Reading the interface between a nanobody and a DUF6221 protein

The target, a DUF6221 family protein from Actinomycetes: MDELITFLRERLDEDERVASTAGDGGDCGTWTTTGETVDFDQYEISGFHPSTGAHVARHDPARTLREVEAKKRILDELEGFIAEAEDLPQDERNADKAEGFGILRLMALPYSDHPAYQEEWRP

The starting binder, a nanobody: EVQLVESGGGLVQPGGSLRLSCTASGMTSNRNYMGWYRQAPGNQRELAATIGITGLTMYADSVKGRFTISRDKNTVYLQMNSLKPEDTAVYYCHLRIFLKGGGSPTYWGQGTQVTVSS

Modelled complex:
């Protein structure tokens, strides 16, 4: 199970790096869309189907960074929850640990196409 | 240096209530769990209740529904209601810190006696 926590941290770190370096590390992490155009702050690209452009703009680096920050805090809390469960009376430990790991397995689903993902983690 | 200051123990009759408090100082990280462990004579120290920085709580089955843990930043409280003789123990404030580079050191208060006796 340490492998699942490590996997999640590596995936979240990777998401953070990609988002924080978007636009060659410039401050161009907020995107908008109008018609067939997406405005990436420092430049615009046109020719998108409007629904594709909307999807692109909705998932800009600024949003990704906020999502990663929230997910890292959740991961920290669950790692702590699992660590604290080790000090419960012995017959109570496994149930609380399983709850913590169950939530971690849900958090890993978005990464289930990654080569390092292990099918035993699938909820 | 990390220090934990506890208060609130004492002697109470069965069915009574007590409120414990503990304030942590000298911490270098906001990633932590605070809580209360207890140790009855002849037994091992065990987790009774703990709470994370986001408010996520965990309780031993023996105290669920009777004890409520809460926190305000670096101060943790344990409200103990419907106390029973089997709750008699030394209660220790506990702090677990999660370091950015790894490791999770723990710290203990000096303990406060809770005695439930008719």
């Amino acid at each position: 199970m340490d492998e699942l926590i490590t996997f999640l941290r590596e995936r979240l770190d990777e998401d953070e790096r990609v988002a924080s370096t978007a636009g060659d590390g410039g401050d161009c992490g907020t995107w908008t869309t109008t018609g067939e155009t997406v405005d990436f702050d420092q430049y615009e690209i046109s020719g998108f189907h409007p629904s594709t452009g909307a999807h692109v703009a909705r998932h800009d680096p600024a949003r990704t960074l906020r999502e990663v920050e929230a997910k890292k805090r959740i991961l920290d809390e669950l790692e702590g929850f699992i660590a604290e469960a080790e000090d419960l009376p012995q017959d109570e430990r496994n149930a609380d640990k399983a709850e913590g790991f169950g939530i971690l397995r849900l958090m890993a689903l978005p990464y289930s196409d990654h080569p390092a993902y292990q099918e035993e983690w699938r909820p | 240096e990390v220090q934990l200051v506890e208060s609130g123990g004492g002697l109470v009759q069965p069915g009574g209530s007590l409120r414990l408090s503990c304030t942590a100082s000298g911490m270098t990280s906001n990633r932590n769990y605070m809580g209360w462990y207890r140790q009855a004579p002849g037994n091992q120290r065990e987790l009774a209740a703990t709470i994370g920085i986001t408010g996520l709580t965990m309780y031993a089955d023996s105290v669920k529904g009777r004890f409520t843990i809460s926190r305000d930043k670096n101060t943790v409280y344990l409200q103990m209601n419907s106390l029973k003789p089997e709750d008699t123990a030394v209660y220790y404030c506990h702090l677990r810190i999660f370091l950015k580079g790894g490791g999770s050191p723990t710290y203990w208060g000096q303990g406060t006696q809770v005695t439930v006796s008719s």

The site is mostly helical and centres on target residues R73 to L88, with R9, E92 and D96 at its edges. Acidic D76, E77, E79, E84 and D87 surround a nonpolar patch formed by G80, F81, A83 and A85. Residues are numbered sequentially along each chain, not by an antibody scheme.

All structures and binding changes here come from computation, and none has been observed experimentally. In each round, substitutions are made in the binder's best design so far, called the template, and the variant is compared with it.

Round 1. What does T54->L do in CDR2? Prediction: It is expected to hurt binding. The binder's T54 packs against the target's E77 and hydrogen-bonds to it. Leucine has no hydroxyl for that bond, which may matter in this template, but the variant's placement is too uncertain to show what it does instead. The starting design remains the template.

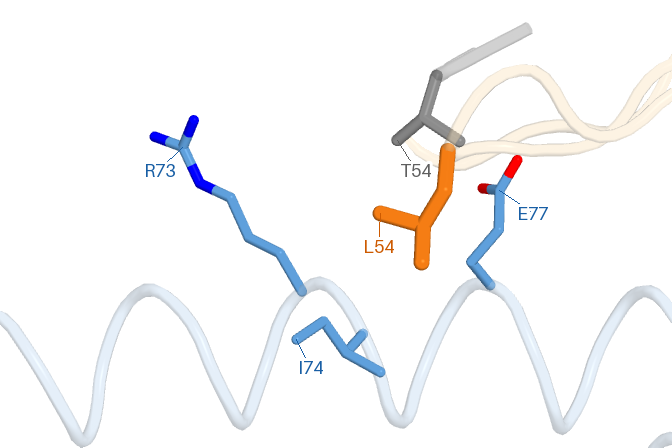
T54->L is overlaid on the template pose near target R73, I74 and E77, with the old side chain gray, the new one orange and target residues blue. Each close-up shows one of several predicted models, with close polar atoms joined by dashes; only those that persist from model to model count as bonds in the text.

Round 2. How do the CDR2 neighbours L56->D and T57->I fare together? Prediction: The pair is expected to hurt badly and is dropped. Binder L56 rests on the target's F81 ring, which T57 only grazes. The variant has no reliable pose. Aspartate plausibly suits neither the ring nor its acidic surroundings, though the two effects cannot be separated.

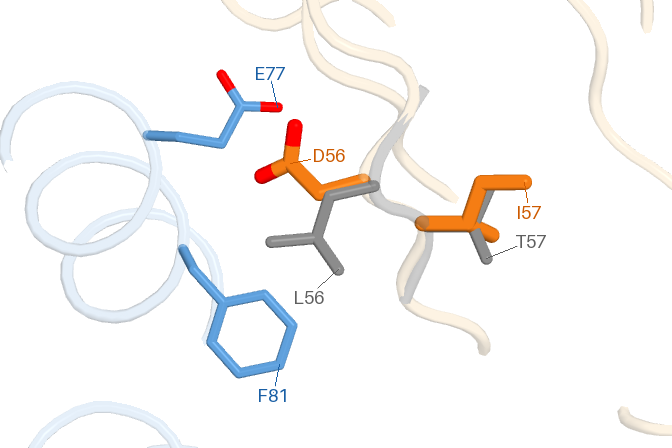
L56->D and T57->I are overlaid on the template pose beside target E77 and F81.

Round 3. What follows from F98->Y in CDR3? Prediction: Expect it to hurt considerably, so the template stands. Binder F98 lies against target G80, where the lack of a side chain lets a ring approach the helix. Tyrosine keeps the ring and adds a hydroxyl, yet the variant cannot be placed with confidence. The contacts do not explain the loss.

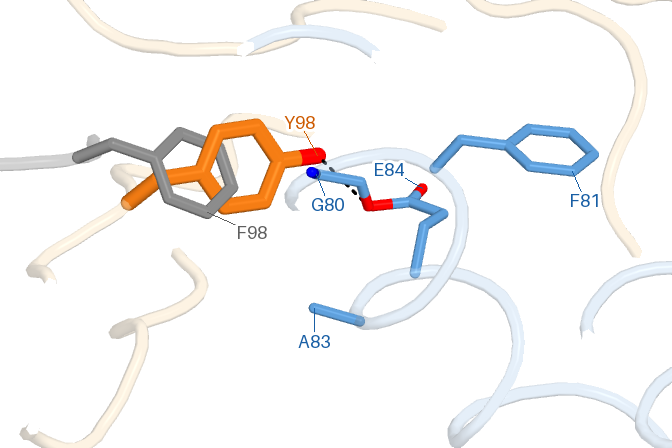
F98->Y is shown with target G80, F81, A83 and E84.

Round 4. What happens with R31->N in CDR1 and T50->E in CDR2? Prediction: Together they are expected to hurt greatly, and neither is kept. Binder R31 forms a salt bridge with target D76, and T50 hydrogen-bonds to target E84. Asparagine removes the positive charge, while glutamate would face another acid. Either could account for the result, and no dependable pose is available to decide.

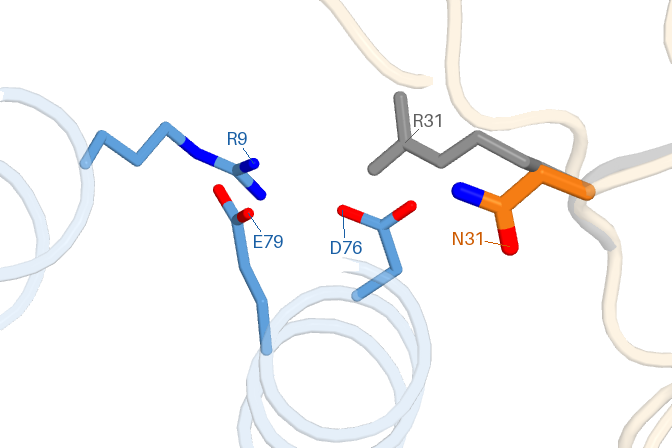
R31->N is overlaid on the template pose near target R9, D76 and E79.

Round 5. How does the binder take Y33->N in CDR1 with G52->E in CDR2? Prediction: This combination is expected to hurt severely and is set aside. Binder Y33 packs against target E77, G80, F81 and E84 and hydrogen-bonds to the backbone of E77 and F81. Asparagine probably cannot span that surface. Binder G52 just brushes E77, so glutamate there could add repulsion. The variant's pose is unresolved, and neither substitution can be singled out.

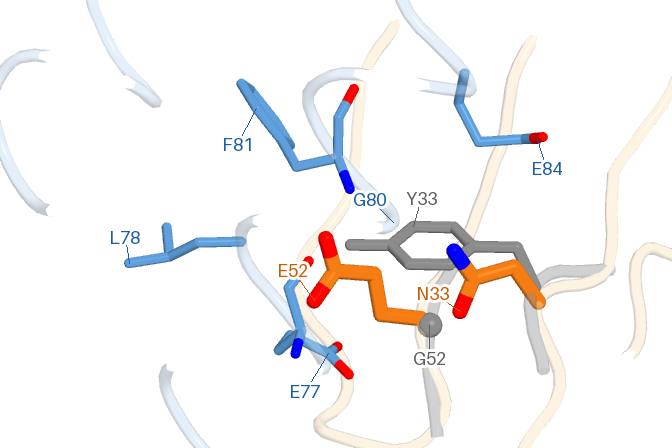
Y33->N and G52->E are overlaid on the template pose by target E77, G80, F81 and E84.

Round 6. What is the effect of Y33->F alone? Prediction: It is expected to hurt a great deal, and tyrosine stays. Phenylalanine preserves the ring but lacks the hydroxyl that can bond to the target backbone at E77 and F81. No trustworthy pose emerges, which suggests that ring packing alone is insufficient here.

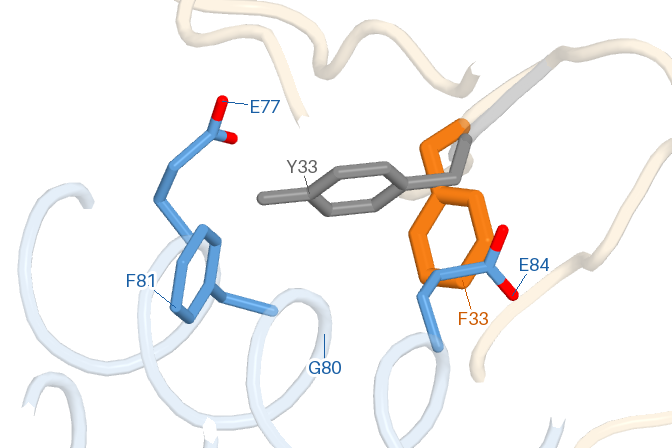
Y33->F is overlaid on the template pose against target E77, G80, F81 and E84.

Round 7. What comes of R31->K in CDR1 with H94->Y in CDR3? Prediction: The two are expected to hurt heavily and are discarded. Lysine retains the charge that pairs with target D76, but not arginine's broad hydrogen-bonding tip. Binder H94 scarcely reaches target E84, and a larger ring might crowd its neighbours. With the variant's position uncertain, the cause could be either.

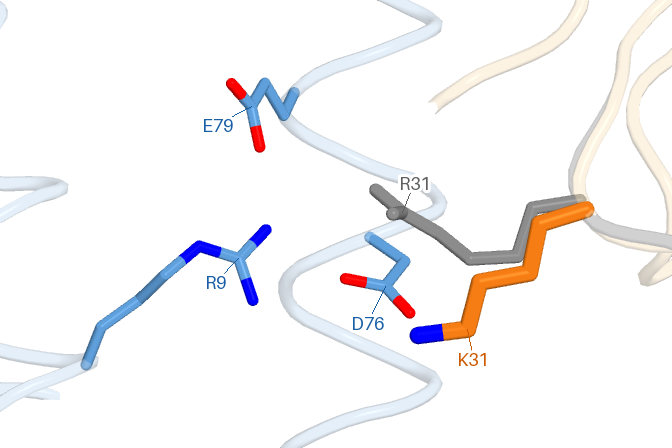
R31->K is overlaid on the template pose with target R9, D76 and E79.

Round 8. Where do Y33->D in CDR1 and I53->N in CDR2 lead? Prediction: They are expected to hurt sharply, leaving the template unchanged. Aspartate would replace the ring over target G80 and F81 with a negative charge between E77 and E84. Binder I53 has only marginal contact with E77. The variant finds no convincing pose, and earlier results make position 33 the likelier cause, without proving it.

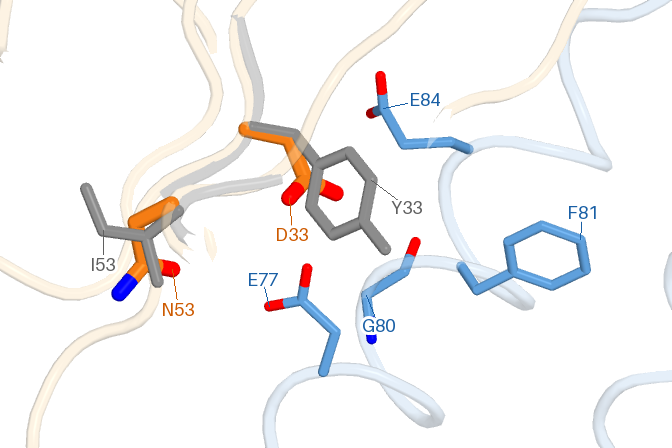
Y33->D and I53->N are overlaid on the template pose near target E77, G80, F81 and E84.

Round 9. How does Y33->I compare with the template? Prediction: Isoleucine is expected to hurt substantially and is not adopted. It is hydrophobic, but offers neither a flat face for target G80 and F81 nor a hydroxyl for the backbone. Its placement is uncertain. Taken together, the variants at this position suggest a need for tyrosine's reach and polar tip.

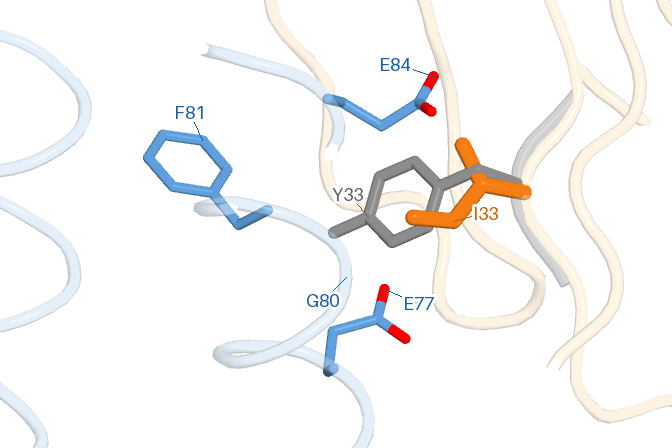
Y33->I is overlaid on the template pose beside target E77, G80, F81 and E84.

Round 10. What does G52->Y bring to CDR2? Prediction: It is expected to hurt by a wide margin, so glycine remains. Binder G52 sits at the edge of contact with target E77, and the tyrosine variant has no secure pose. Glycine may be needed because space is tight or because the loop depends on its flexibility.

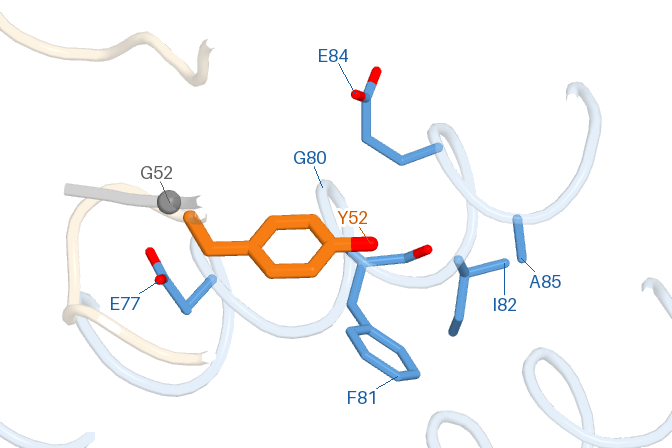
G52->Y is overlaid on the template pose among target E77, G80, F81 and E84.

Round 11. And G52->D at the same position? Prediction: This is also expected to hurt strongly and is rejected. Aspartate would bring negative charge near target E77, and the variant cannot be reliably positioned. Since neutral tyrosine fares poorly too, limited room or loop shape is a more general explanation than repulsion.

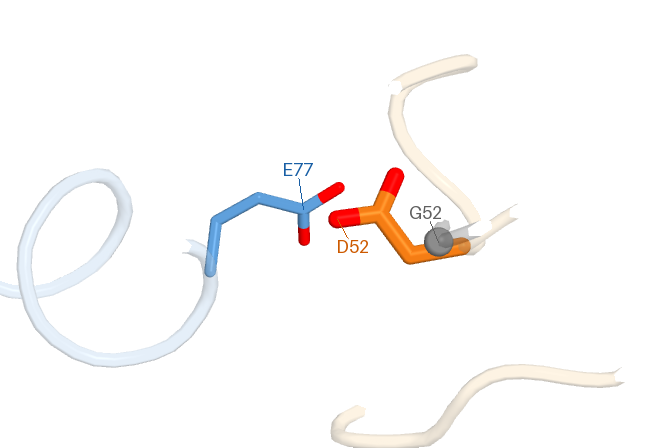
G52->D is overlaid on the template pose next to target E77.

Round 12. What results from I53->V with T54->R in CDR2? Prediction: Jointly they are expected to hurt markedly, and the template is retained. Valine trims a binder residue that hardly meets target E77, while arginine replaces the threonine bonded to it. A salt bridge looks possible on paper, but no credible pose supports one. This round alone cannot divide the blame.

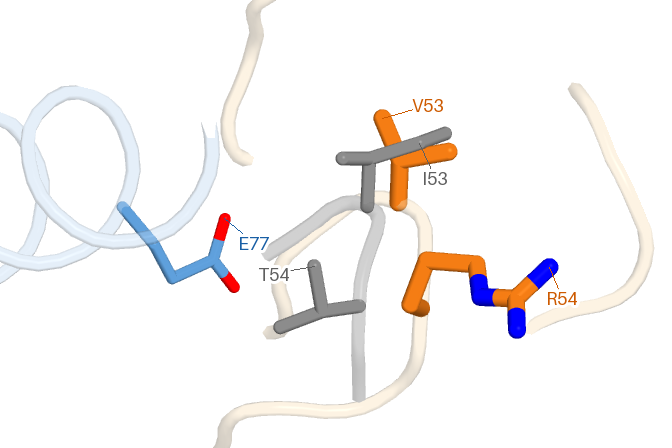
I53->V and T54->R are overlaid on the template pose at target E77.

Round 13. How does R31->Y play out in CDR1? Prediction: Tyrosine is expected to hurt a lot, so arginine is kept. Binder R31 lies near the target's like-charged R9, but also packs against D76 and pairs with its charge. The variant's pose is undetermined. Losing that salt bridge probably outweighs any relief from repulsion.

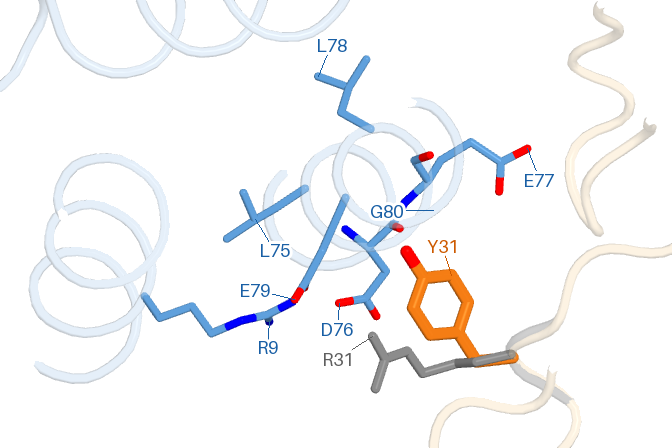
R31->Y is overlaid on the template pose near target R9, D76, E77 and E79.

Round 14. What about L56->H in CDR2? Prediction: It is expected to hurt seriously and goes no further. Histidine puts a polar ring where the binder's leucine meets target F81, and no well-defined pose results. Along with the aspartate variant in round 2, this suggests that F81 prefers a nonpolar partner.

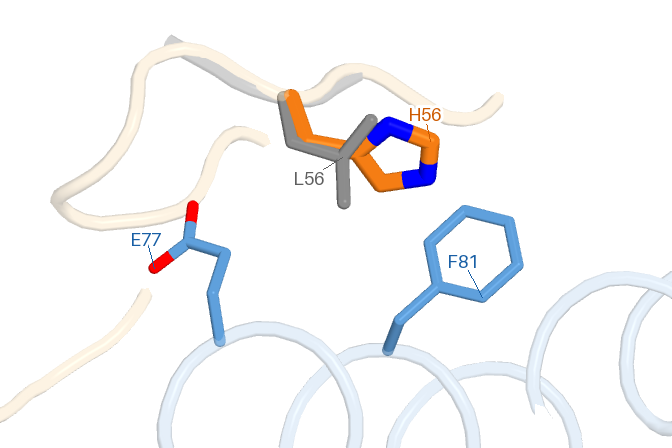
L56->H is overlaid on the template pose by target E77 and F81.

Round 15. What does I53->V do by itself? Prediction: It is expected to help, and this variant becomes the template. Valine, like isoleucine, only skims target E77, so its contacts do not explain the gain. The smaller side chain may let CDR2 settle differently. The result also points to T54->R as the likely problem in round 12.

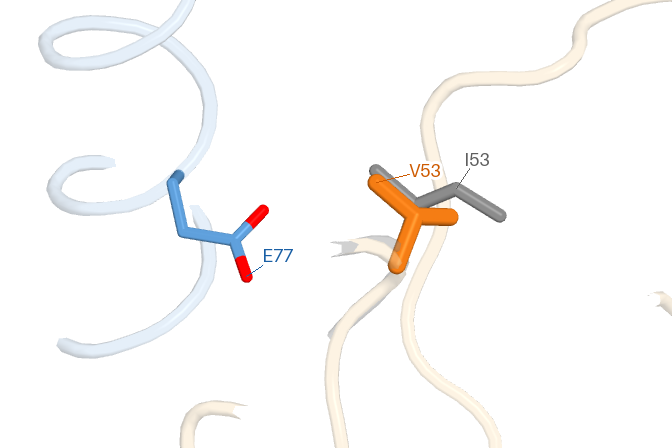
I53->V is shown beside target E77.

Round 16. How does T54->L fare with V53 in place? Prediction: Here it is expected to help greatly and is carried forward. Leucine gives up threonine's side-chain hydrogen bond to target E77, keeps the backbone bond and packing there, and adds packing against target R73. The hydrocarbon stems of these charged residues plausibly suit it. Elsewhere, binder R31 gains a salt bridge to target E79 and lies near R9 instead of R73. Binder Y33 gains a hydrogen bond to the F81 backbone, while binder R96 loses contact with target A83. The contrast with round 1 suggests that leucine's benefit depends on the neighbouring valine.

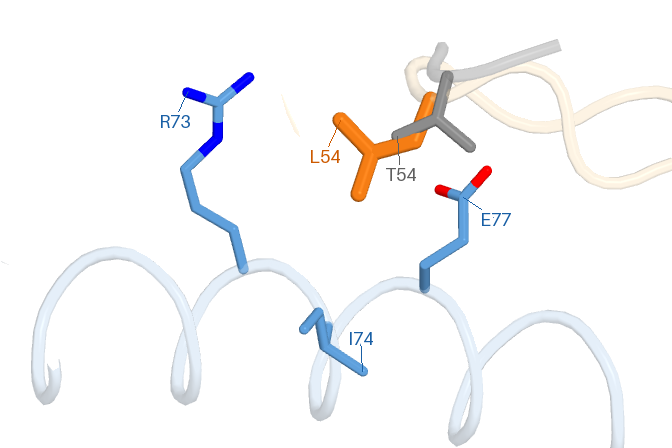
T54->L is shown with target R73, I74 and E77.

Round 17. What do F98->Y and T106->D do in CDR3? Prediction: The pair is expected to help, and both enter the template. Binder Y98 preserves the packing on target G80 and A83 and now also touches and hydrogen-bonds to target E84, while binder T50 loses its bond to that glutamate. Position 106 has no lasting target contact before or after. The new hydroxyl is an appealing explanation, but it is not tested separately here, and F98->Y alone is predicted to hurt in the starting design.

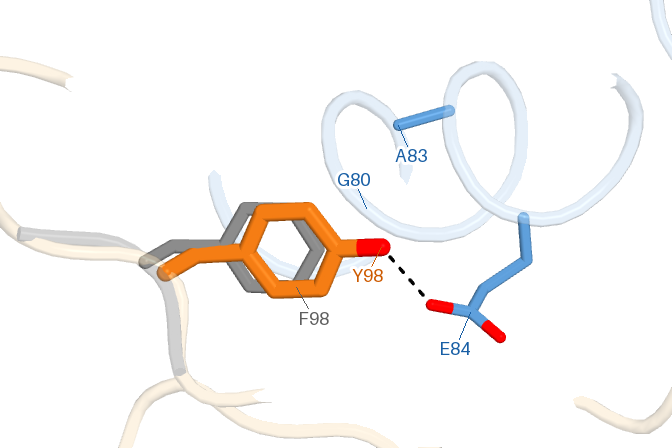
F98->Y is shown with target G80, A83 and E84.

The best design overall carries I53->V, T54->L, F98->Y and T106->D. It is predicted to bind far better than the start, and its interface is modelled with confidence.

Its sequence: EVQLVESGGGLVQPGGSLRLSCTASGMTSNRNYMGWYRQAPGNQRELAATIGVLGLTMYADSVKGRFTISRDKNTVYLQMNSLKPEDTAVYYCHLRIYLKGGGSPDYWGQGTQVTVSS

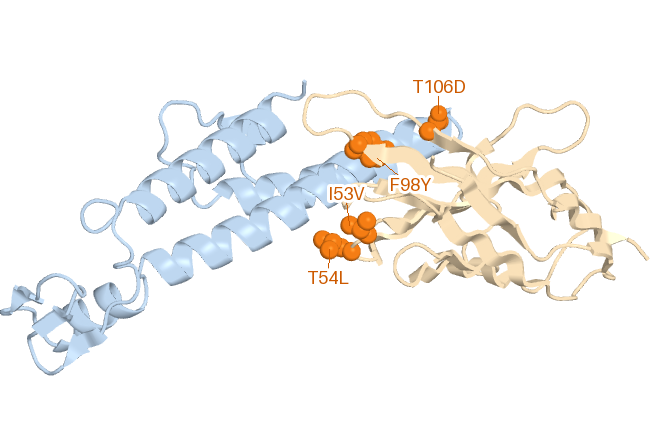
The final complex is shown with the target pale blue, the binder pale orange and the side chains that differ from the start as orange spheres.

For this target, the predictions favor a binder that covers the nonpolar patch and answers the surrounding acids with positive charges and hydrogen bonds. They favor tyrosine at binder position 33, lying across target G80, F81 and E84 and bonding to the helix backbone, and arginine at 31, paired with target D76 and E79. In CDR2 they favor glycine at 52, valine at 53 together with leucine at 54, and nonpolar leucine at 56 against target F81. The backbone of binder residues 53 to 56 then hydrogen-bonds to target E77. Position 98 suits an aromatic ring over target G80 and A83, with tyrosine favored only in the company of V53, L54 and D106.

Other contacts support the modelled interface but are never varied. Binder R96 forms salt bridges with target E84 and D87, binder Y37 and L47 meet target D87, binder M58 packs around target F81, A85 and L88, and the backbone of binder D61 bonds to target E92.

The predictions argue against replacing Y33 or R31, adding a side chain at 52, making 56 polar and, less directly, placing arginine at 54 or further acids against this acidic face. They also caution against judging a substitution in only one background, since T54->L is expected to hurt beside I53 and to help greatly beside V53.